Interviewer: What chemical problem does this site pose?

Designer: The target is CdiI, a ribonuclease toxin immunity protein from Gammaproteobacteria. Our nanobody faces a helix with both positive and negative charges, a strand with exposed backbone and an aromatic ring, and an acidic loop, and it must suit them all at once. Every structure and outcome here is a computational prediction, and none is an assay result.

Interviewer: The target sequence is: MSDNFRVVLDDKFLPVQVFFNAIPDRRFIDTLMAFESGSGAGFNDACCSFPGEEEFDEEPLTGVEFAIKDEKVVIGSQDFLWVLEKACKAYLDDYPSMADQIAELLPKIRAKVSSLI

The starting nanobody, numbered sequentially rather than by an antibody scheme, is: DVQLVESGGGSVQAGGSLRLSCAASGKTSDIQQMGWFRQAPGKEREGVAAGIRFSGRTYYADSVKGRFTVSLDNAENTVYLQMNSLKPEDTALYYCAAADWSVRAYDITQFWDYWGQGTQVTVSS

Co-folded model of the target and the binder:
Amino acid sequence: MSDNFRVVLDDKFLPVQVFFNAIPDRRFIDTLMAFESGSGAGFNDACCSFPGEEEFDEEPLTGVEFAIKDEKVVIGSQDFLWVLEKACKAYLDDYPSMADQIAELLPKIRAKVSSLI
Amino acid sequence: DVQLVESGGGSVQAGGSLRLSCAASGKTSDIQQMGWFRQAPGKEREGVAAGIRFSGRTYYADSVKGRFTVSLDNAENTVYLQMNSLKPEDTALYYCAAADWSVRAYDITQFWDYWGQGTQVTVSS
Repeated sequence: MSDNFRVVLDDKFLPVQVFFNAIPDRRFIDTLMAFESGSGAGFNDACCSFPGEEEFDEEPLTGVEFAIKDEKVVIGSQDFLWVLEKACKAYLDDYPSMADQIAELLPKIRAKVSSLI
Repeated sequence: DVQLVESGGGSVQAGGSLRLSCAASGKTSDIQQMGWFRQAPGKEREGVAAGIRFSGRTYYADSVKGRFTVSLDNAENTVYLQMNSLKPEDTALYYCAAADWSVRAYDITQFWDYWGQGTQVTVSS
């Protein structure tokens, strides 16, 4: 059972991999809904932030920032949407009844993320 | 299972202050955010403020920014809401909420797992 991960990424994207694999199944759709609203989310030490979520004294984000504690990486909209779609496909292997809702959410998330970056 | 118990509600004249408290008990180690909602008569429940346990970040409704301060005591699993410069429009039943994830969209009730029974705040002219 070495394939329990939703996504497996290159080592330099570890915070992205950890975030998407940390989302509990019961919270997966809620996380997509947060993304649709332009809201990041966090699960223990793994979190993501969208442009506009910076504190007033922080540098503006140029993409979606993923972090594990102090380890951070920023990715652009194309990479974000690619990894999101991978995570959704893995989720749907276990929850195929959610396919219509995810198909409705993904275009809205794409539009929101594109508007922020 | 988590239980939330609010306290500190009451009546105050406009311009006054109140401090709400909410203590969590039960399986509190999973809680990652706590916050406050309110519901005035005839209105929908709305988010007021939220605090993120590990980062210390706080979020506020525009209508309360600069007047209300949310704070978390992680050791006591307690969230506070300091309400200053109260207005009659702040009159509502105030609910404590908690969740096992953190999310900036603090005002979406679906994203919160546990709810208190509410404490009344009444602000008279």

Each trial is compared with the parent, the best design so far. Does Val103Thr, in the binder's CDR3, favour binding or disfavour it?

Designer: It is predicted to disfavour it. Val103 only grazes the target's Ala34, Ser39, Gly40 and Ala41, and threonine does much the same. But the binder's Ser102 loses a hydrogen bond to the target's Gly42 backbone, and its Arg104 and Ala105 lose backbone bonds to Ser39. The polar replacement may unsettle the loop.

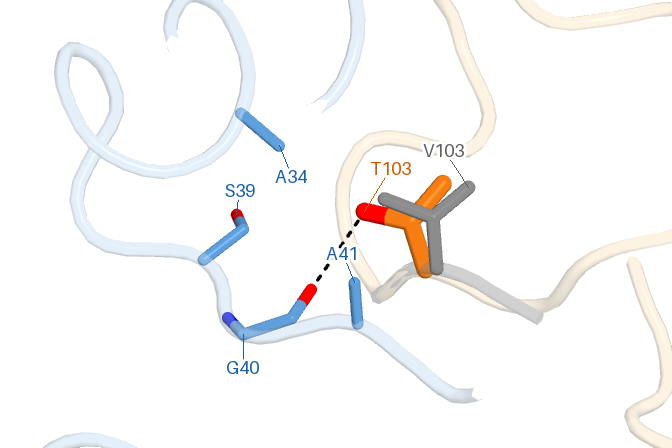
Val103Thr beside target Ala34, Ser39, Gly40 and Ala41, with the old side chain gray, the new one orange and target residues blue. The close-ups each come from a single predicted structure, whose polar contacts are dashed; only those that persist from model to model count as bonds in the text.

Interviewer: Tell me plainly whether Phe54Met + Tyr59Leu, in CDR2, helps or harms binding.

Designer: It helps, in the prediction, and becomes the parent. Phe54 brushes the target's Asn44, and methionine brushes Asp45 as well. Neither residue at 59 makes steady contact. That hardly explains the gain, and neither mutation can take the credit alone.

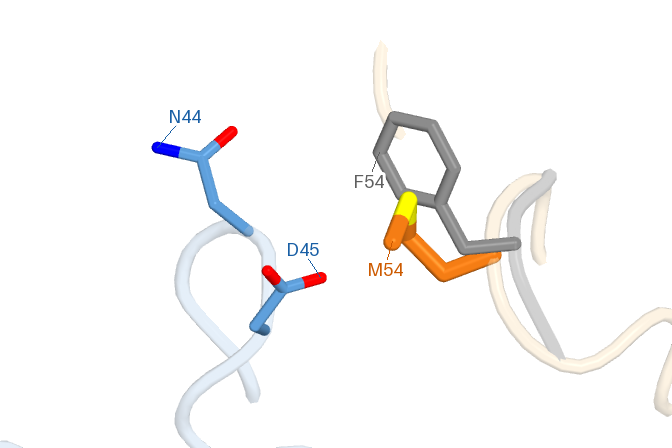
Phe54Met beside target Asn44 and Asp45.

Interviewer: What verdict would you give Trp101Glu + Val103Gln, in CDR3?

Designer: Very unfavourable; predicted binding falls sharply. The parent's Trp101 lies against the target's Arg27, Asp30, Thr31, Ala41 and Phe43, spanning helix and strand. The variant has no reliable placement. Trading that broad ring for a charge near Asp30 is a plausible cause, though Gln103 may contribute.

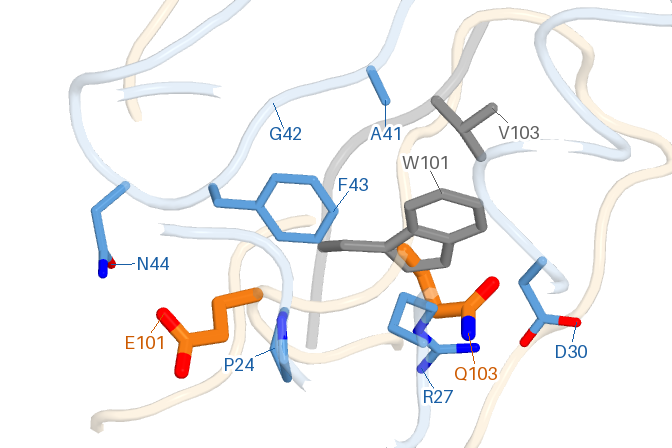
Trp101Glu + Val103Gln laid onto the parent's pose, near target Arg27, Asp30, Ala41 and Phe43.

Interviewer: Would Asp100Thr + Ala105Pro, also in CDR3, help or hurt the interaction?

Designer: Help, by the prediction, so both are carried forward. Position 100 exchanges a salt bridge with the target's Arg26 for a hydrogen bond. Proline rests against the target's Ser39, replacing alanine's backbone bond. The binder's Gln110 and Phe111 gain backbone bonds to Arg27, while its Arg57 stops packing against Glu55 and Phe111 leaves Ala34. Proline may stiffen the loop usefully, but the two effects cannot be separated.

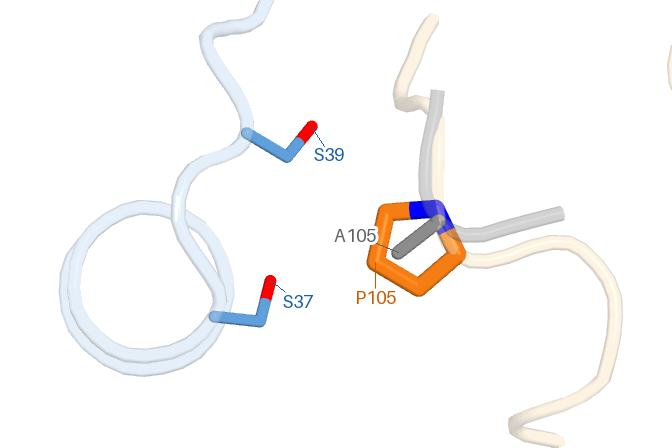
Ala105Pro beside target Ser37 and Ser39.

Interviewer: Does Val103Ile favour binding or disfavour it?

Designer: The prediction disfavours it. Isoleucine presses against the target's Ala34 and Ala41, where valine has only glancing contact. Yet the binder's Ser102 loses its side-chain bond to Gly42, and Arg104 its backbone bond to Ser39. As with threonine, the cost seems to fall on the neighbours.

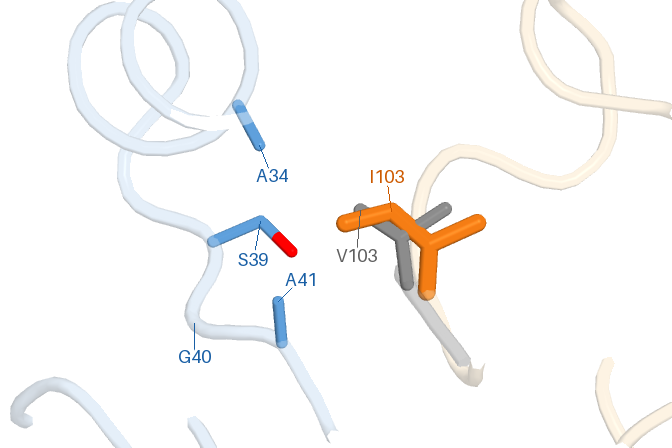
Val103Ile beside target Ala34, Ser39, Gly40 and Ala41.

Interviewer: And does Trp101Lys help or harm?

Designer: It harms predicted binding greatly. Tryptophan's contacts across helix and strand give way to an uncertain pose. This mutation stands alone, so the loss belongs to position 101. A thin, charged chain probably cannot cover the surface that the flat ring does.

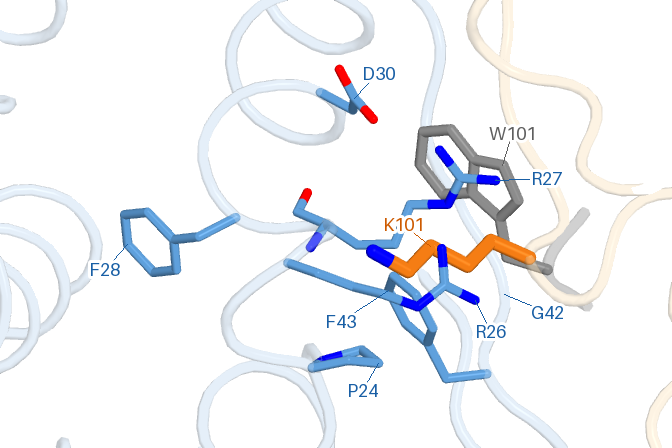
Trp101Lys laid onto the parent's pose, near target Arg26, Arg27, Asp30 and Phe43.

Interviewer: What is your verdict on Ser102Asn + Asp113Glu, both in CDR3?

Designer: Strongly unfavourable for computed binding. Asparagine keeps the backbone pairing with the target's Gly42, but merely leans on it where serine's hydroxyl makes a hydrogen bond. Glu113 retains aspartate's salt bridges to the target's Arg26 and Arg27 and adds packing against Arg27. I suspect position 102, although this trial does not isolate it.

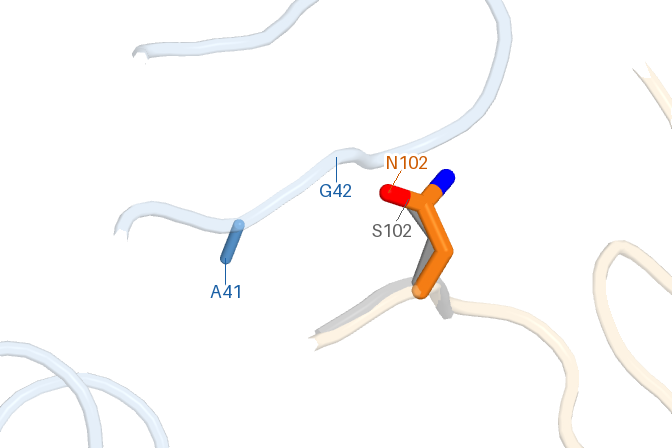
Ser102Asn beside target Ala41 and Gly42.

Interviewer: Would Trp101Val help or hurt?

Designer: Hurt, and heavily, the prediction says. Again no dependable pose replaces the ring's contacts from Arg27 to Phe43. Valine is hydrophobic and uncharged, so unwanted charge cannot be the whole story here. The common thread seems to be the loss of a large aromatic surface.

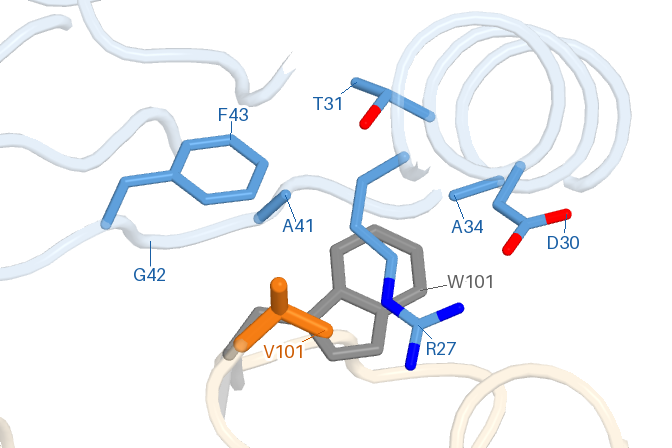
Trp101Val near target Arg27, Asp30, Thr31, Ala41 and Phe43.

Interviewer: Does Val103Ile + Pro105Gln favour binding or disfavour it?

Designer: Disfavours it, as modelled. Isoleucine sits against the target's Ala41, while glutamine keeps proline's contact with Ser39 and adds a hydrogen bond to Ser37. The binder's Arg57 regains packing against Glu55, but Arg104 again loses its backbone bond to Ser39. Ile103 already fares worse alone, so all I can say of glutamine is that it does not rescue it.

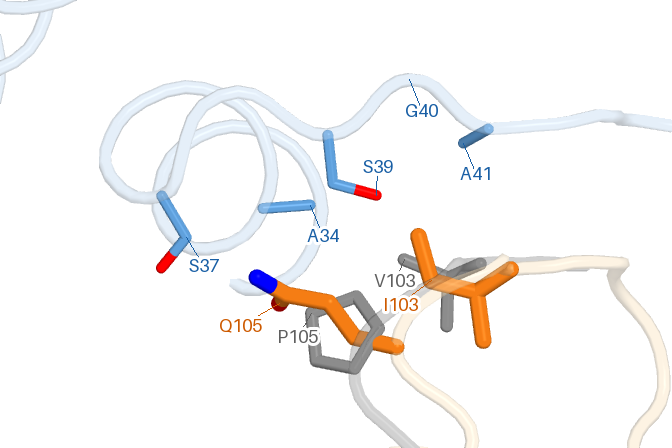
Val103Ile + Pro105Gln beside target Ala34, Ser37, Ser39 and Ala41.

Interviewer: Tell me whether Pro105Trp + Asp113Pro helps or harms.

Designer: It is expected to harm binding severely. The parent has Pro105 against the target's Ser39 and Asp113 paired with Arg26 and Arg27, whereas the variant cannot be placed with confidence. Added bulk at 105, or lost charge and a constrained backbone at 113, could each be responsible.

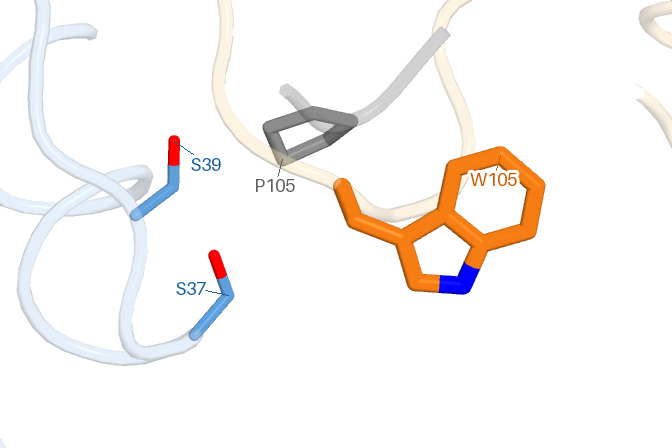
Pro105Trp laid onto the parent's pose, near target Ser37 and Ser39.

Interviewer: What verdict would you give Arg104Ser + Asp113Ser?

Designer: Unfavourable; predicted binding goes down. Ser104 keeps the backbone bond to the target's Ser39 and hydrogen-bonds to Glu53, which arginine lies against. Ser113 offers a hydrogen bond to Arg27 in place of salt bridges to both arginines. The binder's Arg57 switches from Glu53's backbone to a salt bridge with it. Both mutations remove a charge that complements the target, which probably matters.

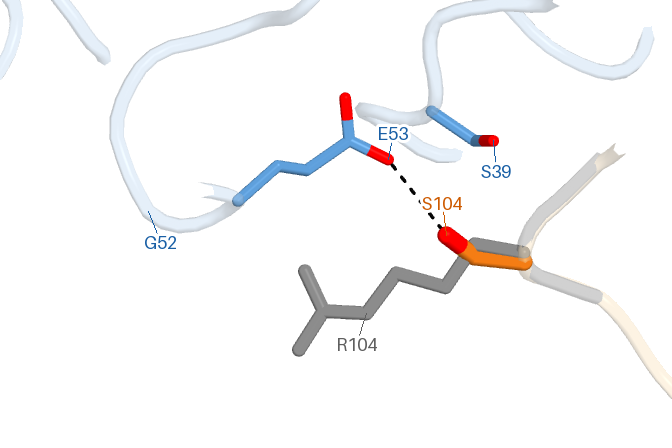
Arg104Ser beside target Ser39, Gly52 and Glu53.

Interviewer: Would Ser102Gln + Val103Leu help or hurt?

Designer: Hurt, by a large predicted margin. Glutamine keeps the backbone pairing with the target's Gly42 and reaches Asn44's backbone, but lacks serine's side-chain bond to Gly42. Leucine makes no steady contact. The binder's Arg104 loses its backbone bond to Ser39, and Gln110 and Phe111 lose theirs to Arg27. Larger residues here may shift the whole loop.

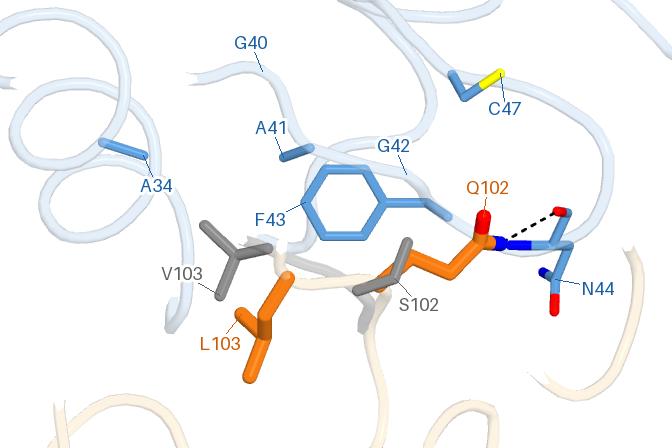
Ser102Gln + Val103Leu near target Ala34, Ala41, Gly42 and Asn44.

Interviewer: Does Gln110Tyr, in CDR3, favour binding or disfavour it?

Designer: The calculation disfavours it. The backbone bond to the target's Arg27 survives, and tyrosine lies against Asp30 and Met33, but glutamine's hydrogen bond to Asp30 disappears. That carboxylate appears to prefer a polar partner to a ring.

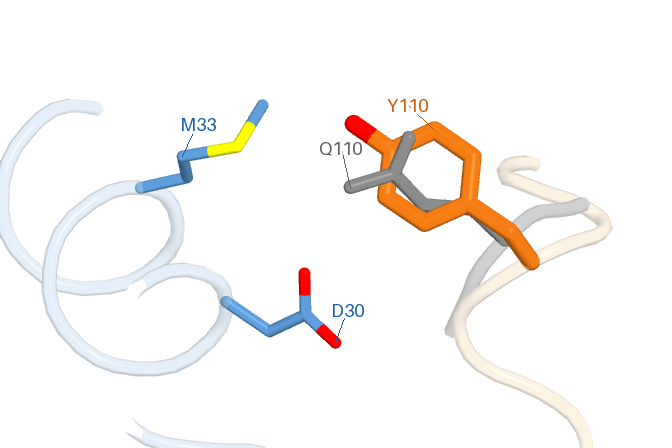
Gln110Tyr beside target Asp30 and Met33.

Interviewer: Plainly, does Arg57Tyr, in CDR2, help or harm?

Designer: Neither, really; predicted binding is about level, and the parent stays. Arginine bonds to the target's Glu53 backbone and forms a salt bridge with Glu55, while tyrosine makes no lasting contact. The binder's Arg104 picks up a bond to Glu53's backbone, which may compensate.

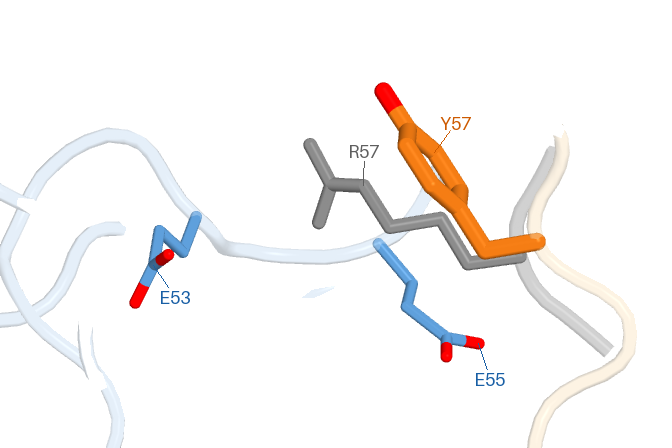
Arg57Tyr beside target Glu53 and Glu55.

Interviewer: What verdict would you give Met54Asp?

Designer: Favourable; predicted binding goes up, and it is kept. The parent's methionine rests against the target's Asp45, whereas aspartate only skims Asn44. The contacts do not explain this gain.

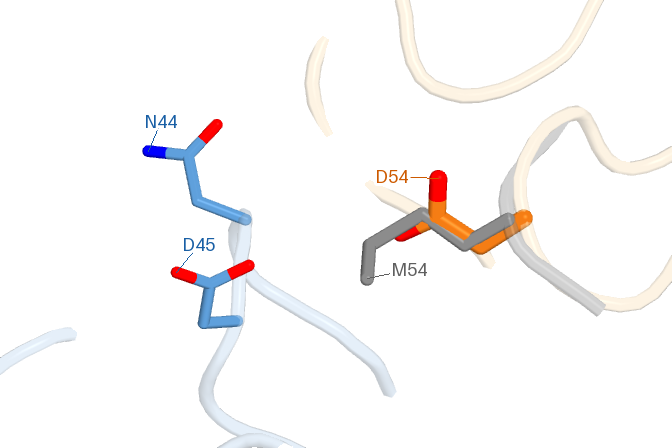
Met54Asp beside target Asn44 and Asp45.

Interviewer: Which design is best overall?

Designer: The one carrying Phe54Asp + Tyr59Leu + Asp100Thr + Ala105Pro. It is predicted to bind far better than the start, with a confidently modelled interface: DVQLVESGGGSVQAGGSLRLSCAASGKTSDIQQMGWFRQAPGKEREGVAAGIRDSGRTLYADSVKGRFTVSLDNAENTVYLQMNSLKPEDTALYYCAAATWSVRPYDITQFWDYWGQGTQVTVSS

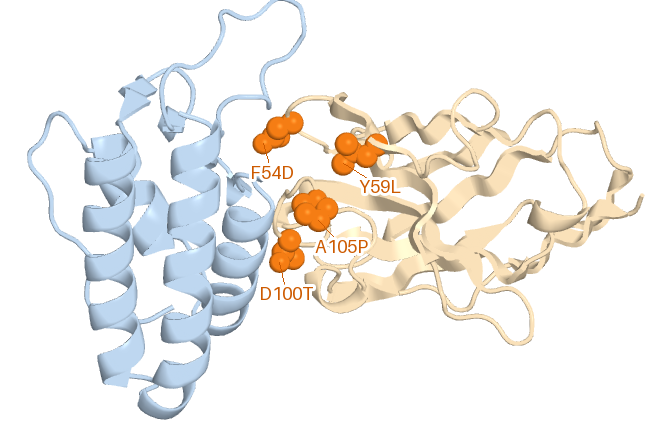
The final complex, with the target pale blue, the binder pale orange and side chains that differ from the start as orange spheres.

Interviewer: So what does this target want from a binder?

Designer: The predictions favour a CDR3 built around Trp101, whose broad ring spans the target's helix and strand. Beside it they favour small Ser102, bonded to Gly42, and Val103, which seems to let its neighbours keep their hydrogen bonds. They also favour matched polar chemistry: the binder's Asp113 against Arg26 and Arg27, Arg104 against Glu53, and Gln110 donating to Asp30. Thr100 and Pro105 are favoured as a pair, and Asp54 over methionine. The binder's Gln32 on Asn44 and Phe111 on Asp30 and Met33 persist but are untested, while Arg57 looks replaceable.

The predictions argue against giving up the ring at 101, enlarging 102 or 103, putting threonine at 103, or removing the charges at 104 and 113 together. Extra packing is a poor trade here when it costs an existing hydrogen bond along CDR3.